Nanobody mutations against tRNA 2-thiouridine synthesizing protein A

The target is tRNA 2-thiouridine synthesizing protein A from Amorphus: MLSTRDEDDKMSAGSPNGEETHLDLKGLKCPMPVLRLAKAIRSADEGARFRVEATDPMAKLDVAHFCNTKGHRLLESAEGEDGVLSFLVEAGGPTAEATD

The starting nanobody, numbered sequentially along the chain: QVQLVESGGGSVQAGGSLRLSCAASGNTLEDYATGWFRQAPGKEREGVAALYAEIGTAYYADSVKGRFTVSLDNAKNTVYLQMNSLKPEDTALYYCAAKNAYDGVSYLDLGPYAYWGQGTQVTVSA

Backbone model:
Amino acid sequence: MLSTRDEDDKMSAGSPNGEETHLDLKGLKCPMPVLRLAKAIRSADEGARFRVEATDPMAKLDVAHFCNTKGHRLLESAEGEDGVLSFLVEAGGPTAEATD
Amino acid sequence: QVQLVESGGGSVQAGGSLRLSCAASGNTLEDYATGWFRQAPGKEREGVAALYAEIGTAYYADSVKGRFTVSLDNAKNTVYLQMNSLKPEDTALYYCAAKNAYDGVSYLDLGPYAYWGQGTQVTVSA
Repeated sequence: MLSTRDEDDKMSAGSPNGEETHLDLKGLKCPMPVLRLAKAIRSADEGARFRVEATDPMAKLDVAHFCNTKGHRLLESAEGEDGVLSFLVEAGGPTAEATD
Repeated sequence: QVQLVESGGGSVQAGGSLRLSCAASGNTLEDYATGWFRQAPGKEREGVAALYAEIGTAYYADSVKGRFTVSLDNAKNTVYLQMNSLKPEDTALYYCAAKNAYDGVSYLDLGPYAYWGQGTQVTVSA
């Protein structure tokens, strides 16, 4: 009689994607998509992941260049049928100035 | 709040080079776009170049593309404008300015820029 009434099974109720943060930057012109991504990464721990959506075609070059220059990982880069660009970026460490 | 001080102006013959400096204090530049503007006698102030320090992205007016380069020295909190292949039409008072980087995309328009230096004169003789 008392069994399942207390149960609060919110399993698949949409836990976030671990630490994946969604950044909806559609409609923004360069450099805003990359600038917003950079600010979000600045506040995040190394290894945090960001799902970025953008519509300015230059974002593809800008995001790739930013990741390469700042030591972040560009894990996914795709263009949907609507022309919406999607990126998955993993934050790297603060700097690539490490001396081996 | 950021304070800006330009230096490096001077006189040079056409074809020469100059490097302007914009030293910032009161805040780091990572949250700012830094712009270079110029005003020739009898003309309106116009945008020359802008730099988004956090991401290293630069923009240039068409009249200076390929001749001018902006760069940043983070350690000195200083933005540079390297001006090569100078022409008499580049003669102007050059200003450094800053705006909040996250407020829109108007990187060469004067209106969004809230912080201004005093200007440094560049004179290019024929």

All structures and binding effects here are computed, not measured, and may be mistaken.

1. E30Y is predicted to weaken affinity for the target. In the starting design, Glu30 of CDR1 lies against the target's Arg42 and forms a salt bridge with it. Tyrosine has no charge to offer, loses that contact and only grazes the target's Lys70. In this background, the ring apparently finds nothing to make up for the ion pair.

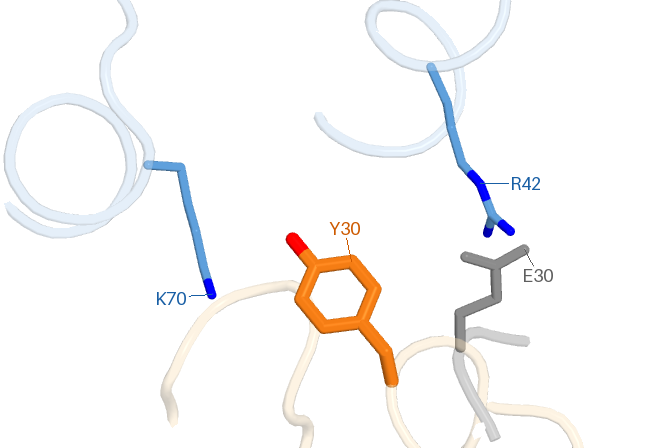
E30Y near target Arg42 and Lys70, with the old side chain in gray, the new one in orange and target residues in blue. Only one of the repeated predictions is pictured each time, with dashes for its possible hydrogen bonds; the text counts only contacts that most of the models share.

2. Introducing E54S/T57S/Y102P is expected to lower binding sharply. In the parent, Glu54 of CDR2 touches target Ala38 and pairs with Arg42, while its backbone hydrogen-bonds to Lys70. Tyr102 of CDR3 rests against target Leu35 and Lys39, and Thr57 has no steady partner. The mutant cannot be placed reliably, so I can only suspect the loss of the carboxylate and the ring.

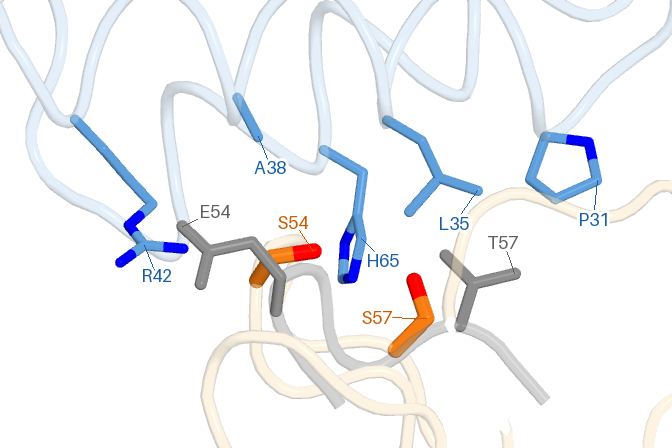
E54S and T57S, with target Pro31, Leu35, Ala38, Arg42 and His65.

3. By the model's reckoning, Y52F/I55V/Y102A is a much weaker binder than the parent. Binder Tyr52 covers target Pro31 and Leu35, Ile55 sits against Val34, Leu35 and Phe66, and Tyr102 also reaches Leu35. Trimming all three plausibly thins the cover over this hydrophobic patch, but no dependable binding mode emerges and the effects cannot be separated.

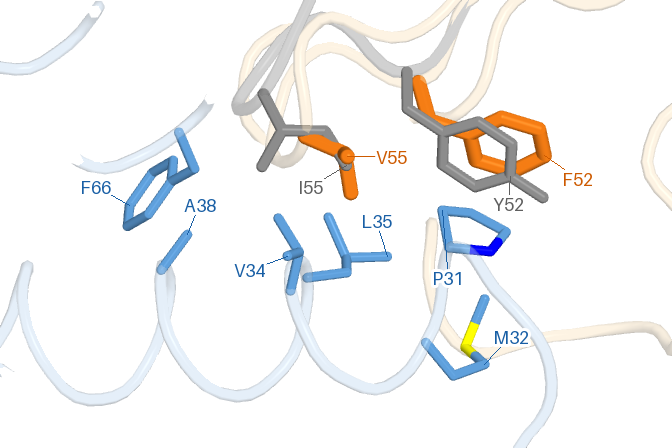
I55V and Y52F laid onto the parent's pose, with target Pro31, Val34, Leu35 and Phe66.

4. Predicted affinity after T57I/A101P is improved. Where Thr57 of CDR2 made no lasting contact, isoleucine reaches target Val34, Asp62 and His65. In CDR3, Ala101 only brushed target Met32 and Leu35, whereas proline settles against Leu35. The backbone of binder Ala53 gains a hydrogen bond to target Lys70, though binder Asp31 loses its salt bridge to Arg42. Added nonpolar contact is a reasonable explanation, from either mutation or both. This mutant becomes the parent.

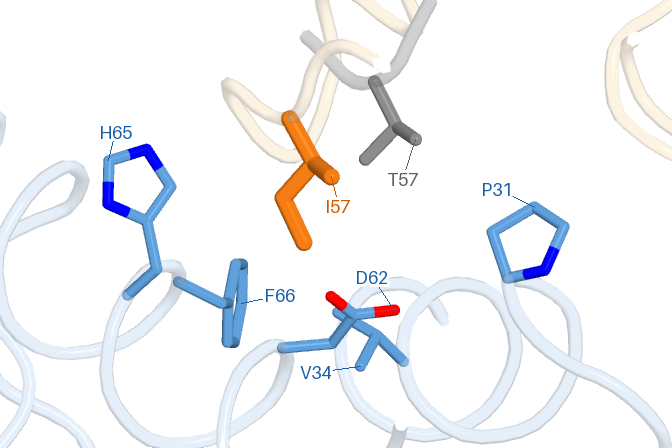
T57I among target Pro31, Val34, Asp62, His65 and Phe66.

5. Y107R is likely neutral for binding. Tyr107 of CDR3 only skims the target loop at Cys30 and Pro31. Arginine hydrogen-bonds to the Cys30 backbone and forms a salt bridge with target Asp56, while binder Ile57 slips off His65. That loss, or the cost of desolvating a charge, may cancel the new polar contacts. The parent is retained.

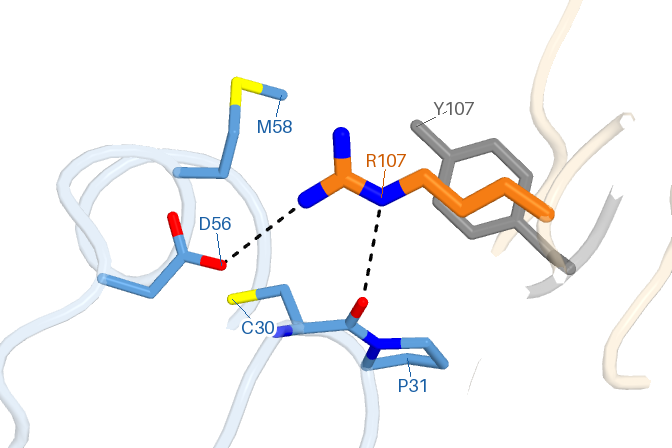
Y107R with target Cys30, Pro31, Asp56 and Met58.

6. When S106T is introduced, modelled binding is essentially unchanged. Neither serine nor threonine at this CDR3 position holds a contact with the target, so the extra methyl presumably has nothing to act on. The parent keeps serine.

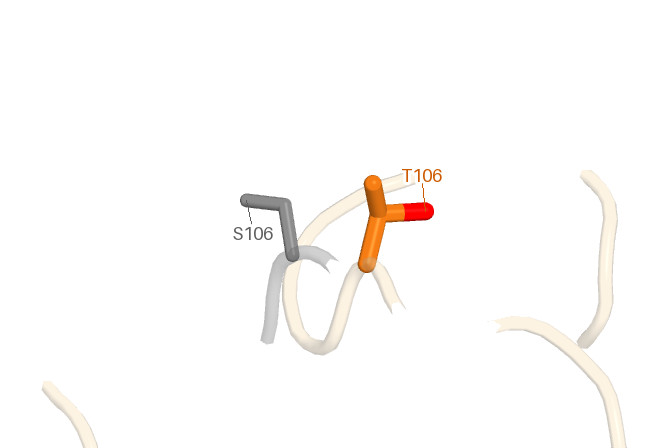
S106T, with no target residue close enough to draw.

7. I55V/Y59K/Y107N is predicted to reduce affinity. Val55 keeps isoleucine's partners, target Val34, Leu35 and Phe66. Tyr59 of CDR2 had lain against target Pro31 and Asp62 and hydrogen-bonded to the latter; lysine gives these up and touches Cys30. Asn107 loses even tyrosine's light contact. Binder Ile57 trades His65 for Pro31, and the bond from Ala53 to target Lys70 goes. Losing Tyr59 looks the most costly, although it is not tested alone.

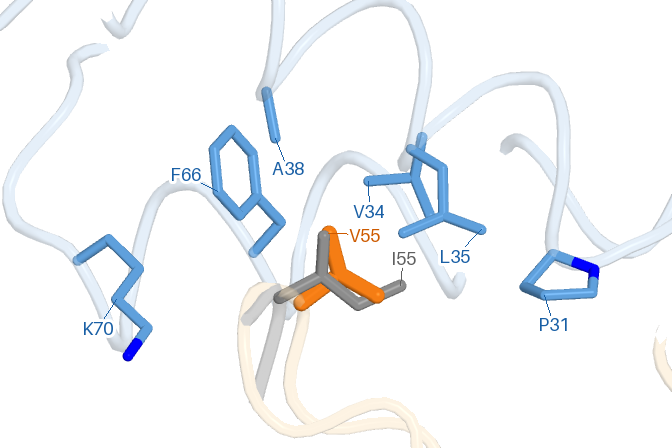
I55V beside target Pro31, Val34, Leu35 and Phe66.

8. Introducing Y102N is expected to lower binding. Binder Tyr102 lies along target Leu35 and hydrogen-bonds to its backbone, whereas asparagine makes only glancing contact with Met32 and Leu35. This single mutation isolates the position, and I infer that a short polar side chain cannot replace the ring's reach and surface against the helix.

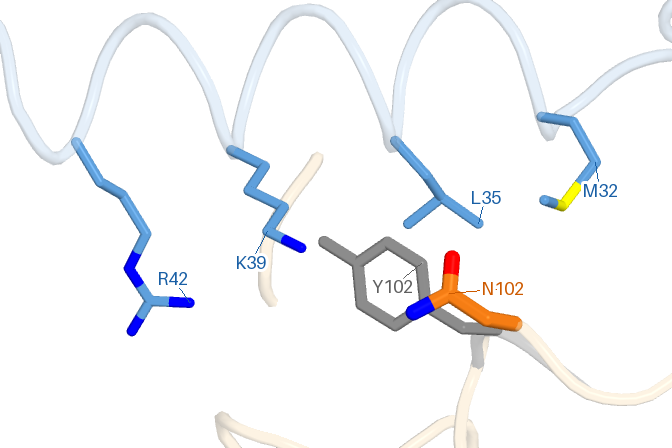
Y102N with target Met32, Leu35, Lys39 and Arg42.

9. By the model's reckoning, I55T/Y59T binds far more weakly than the parent. Threonine at binder position 55 puts a hydroxyl where isoleucine met target Val34, Leu35 and Phe66. At 59 it is probably too short to reproduce tyrosine's contacts with target Pro31 and Asp62. Both changes look poorly suited to the surface, but the mutant's placement is too uncertain to check.

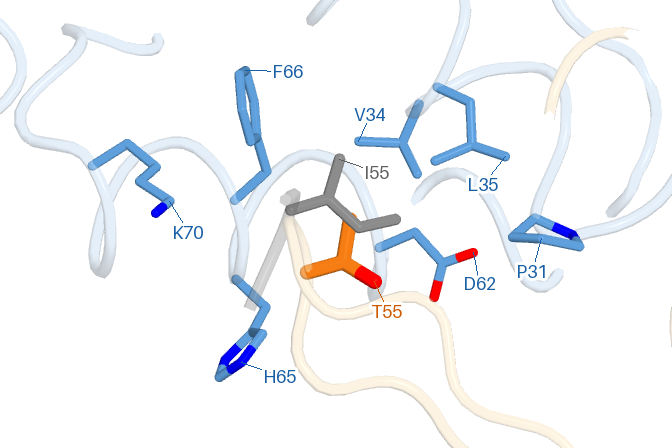
I55T with target Pro31, Val34, Leu35, Asp62 and Phe66.

10. Computed affinity after T28I/P101N/Y107R is improved. Position 28 of CDR1 stays off the target, and Asn101 touches target Leu35 as proline did. Arg107 replaces tyrosine's faint contact by lying against target Cys30 and hydrogen-bonding to its backbone. Binder Val105 picks up Met32, while Ile57 leaves His65. Since Y107R alone was neutral, the gain seems to need at least one of the other mutations, perhaps through a reseating of CDR3. All three are carried forward.

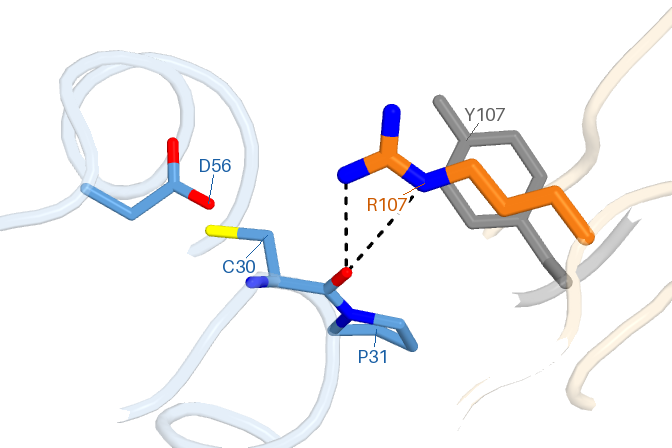
Y107R with target Cys30, Pro31 and Asp56.

11. P112G is likely beneficial for binding. Neither residue at this CDR3 position makes a steady target contact, so the effect is presumably indirect. Binder Val105 gains target Pro31, and Ile57 loses Val34. Glycine may free the loop to settle differently, though these small shifts hardly explain the gain. This mutant is the new parent.

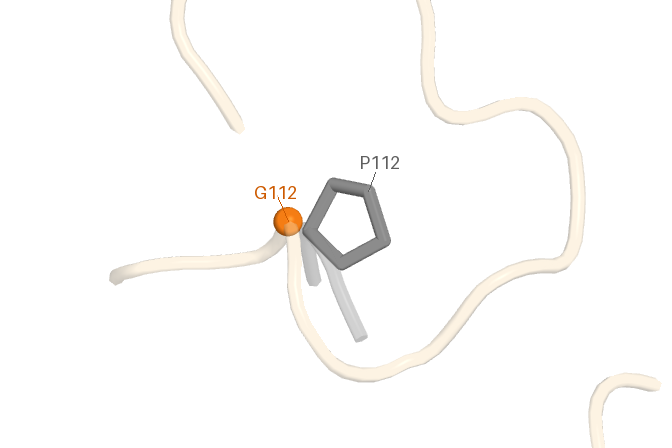
P112G, with no target residue within drawing range.

12. When Y52F/N101D/R107K is introduced, modelled binding is greatly weakened. Phe52 preserves tyrosine's contacts with target Pro31 and Leu35. Asp101 comes away from Leu35, perhaps because a charge is unwelcome beside leucine. Lys107 only brushes target Cys30 and loses arginine's hydrogen bond to the backbone. Binder Ile55, Tyr102 and Val105 also lose Pro31, Lys39 and Met32, respectively, so these conservative-looking mutations loosen the interface well beyond their own positions.

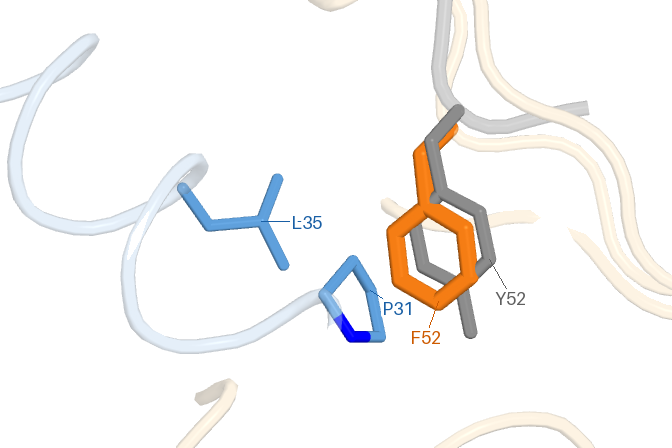
Y52F against target Pro31 and Leu35.

13. V105A/R107G is predicted to weaken affinity severely. Binder Val105 had nestled against target Pro31 and Met32, and Arg107 had bonded to the Cys30 backbone. Neither replacement keeps a steady contact. Together they appear to release this stretch of CDR3 from the target loop and the start of the adjoining helix.

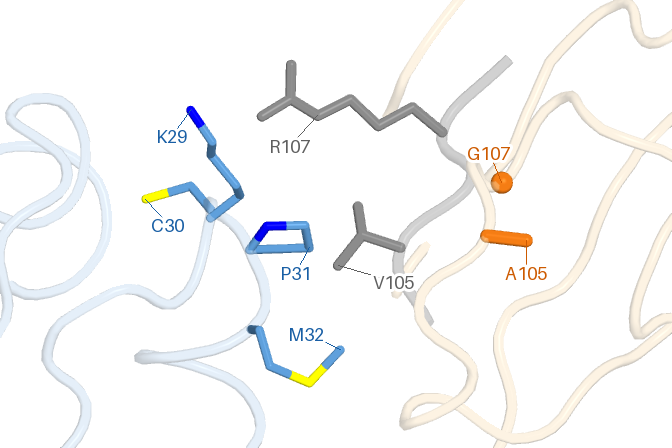
V105A and R107G with target Lys29, Cys30, Pro31 and Met32.

14. Introducing N101L/R107Y is expected to lower binding substantially. Leu101 still touches target Leu35, while Tyr107 exchanges the hydrogen bond to Cys30 for contact with Pro31. Binder Tyr59 regains its hydrogen bond to target Asp62, but Glu30 and Asp31 of CDR1 both lose salt bridges to Arg42, suggesting that the whole nanobody shifts. Tyrosine and arginine at 107 were equivalent earlier, so either Leu101 is responsible or the preference depends on the surrounding loop.

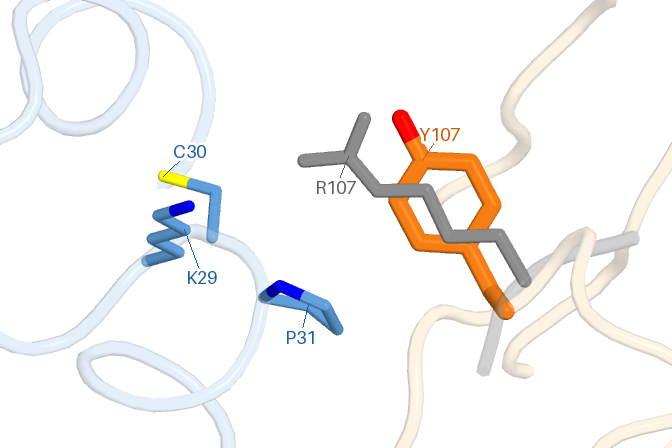
R107Y with target Lys29, Cys30 and Pro31.

15. By the model's reckoning, E30Y/A114V is a stronger binder than the parent. Binder Tyr30 gives up glutamate's salt bridge but this time stays against target Arg42, where an aromatic ring can lie along the arginine side chain. Position 114 of CDR3 has no steady contact before or after. E30Y alone was unfavorable in the starting design, so the difference could come from the intervening mutations or from an indirect effect of Val114. Both mutations are kept.

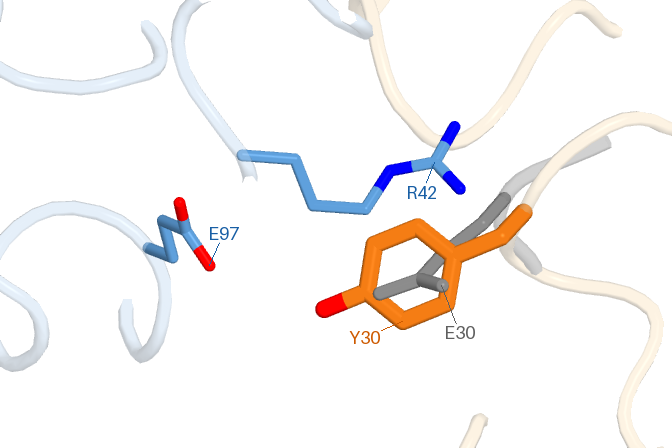
E30Y with target Arg42 and Glu97.

16. Predicted affinity after Y30F/Y59I/Y102N is greatly reduced. In the parent, Tyr30 meets target Arg42 and Tyr59 meets Pro31, while Tyr102 spans Met32, Leu35, Arg36 and Lys39 and hydrogen-bonds to the Leu35 backbone. The mutant has no trustworthy position on the target. Y102N was already unfavorable alone and probably contributes, but the share of the other two is unknown.

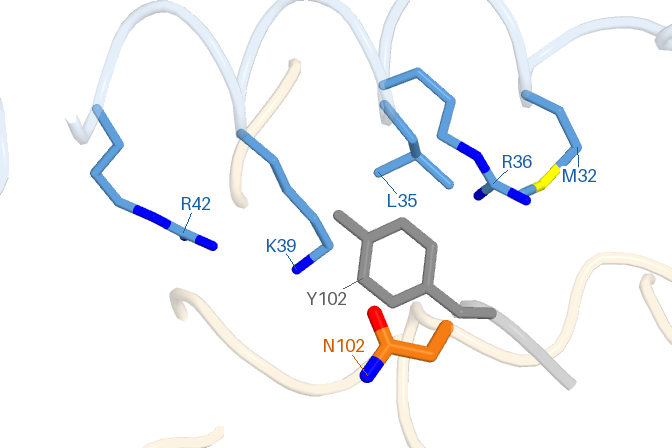
Y102N with target Met32, Leu35, Arg36, Lys39 and Arg42.

The best design overall is mutant 15, which carries T28I/E30Y/T57I/A101N/Y107R/P112G/A114V relative to the start. It has a confidently modelled interface and is predicted to bind far better than the starting nanobody.

Its sequence is: QVQLVESGGGSVQAGGSLRLSCAASGNILYDYATGWFRQAPGKEREGVAALYAEIGIAYYADSVKGRFTVSLDNAKNTVYLQMNSLKPEDTALYYCAAKNNYDGVSRLDLGGYVYWGQGTQVTVSA

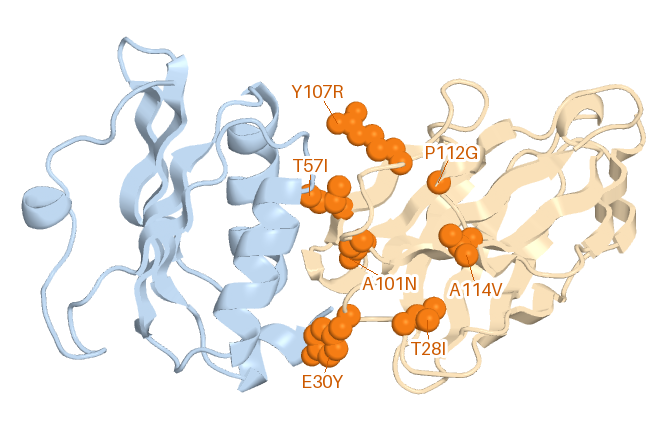
The final complex, with the target in pale blue, the binder in pale orange and side chains that differ from the start as orange spheres.

The predictions favor a binder that covers the target's hydrophobic patch of Pro31, Met32, Val34, Leu35 and Phe66 with aromatic and branched side chains. Tyr52, Ile55 and Tyr59 do this from CDR2, and Tyr102 and Val105 from CDR3. The evidence is clearest for a large residue at binder position 102, since the others were changed only in combination. Uncharged Asn101 fits beside target Leu35, and Ile57 adds contact near Asp62.

Around that patch, the models favor acidic binder residues at 31 and 54 to pair with target Arg42, with tyrosine at 30 acceptable in the right background. Arg107 bonds to the target's Cys30 backbone, and the backbones of binder Ala53 and Gly56 bond to Lys70 and His65. Glycine at 112 is favored despite making no steady contact.

The changes to avoid, on these predictions, are shrinking Tyr102 and combinations that shorten Ile55, replace Tyr59, put aspartate or leucine at 101, or strip back Val105 and Arg107.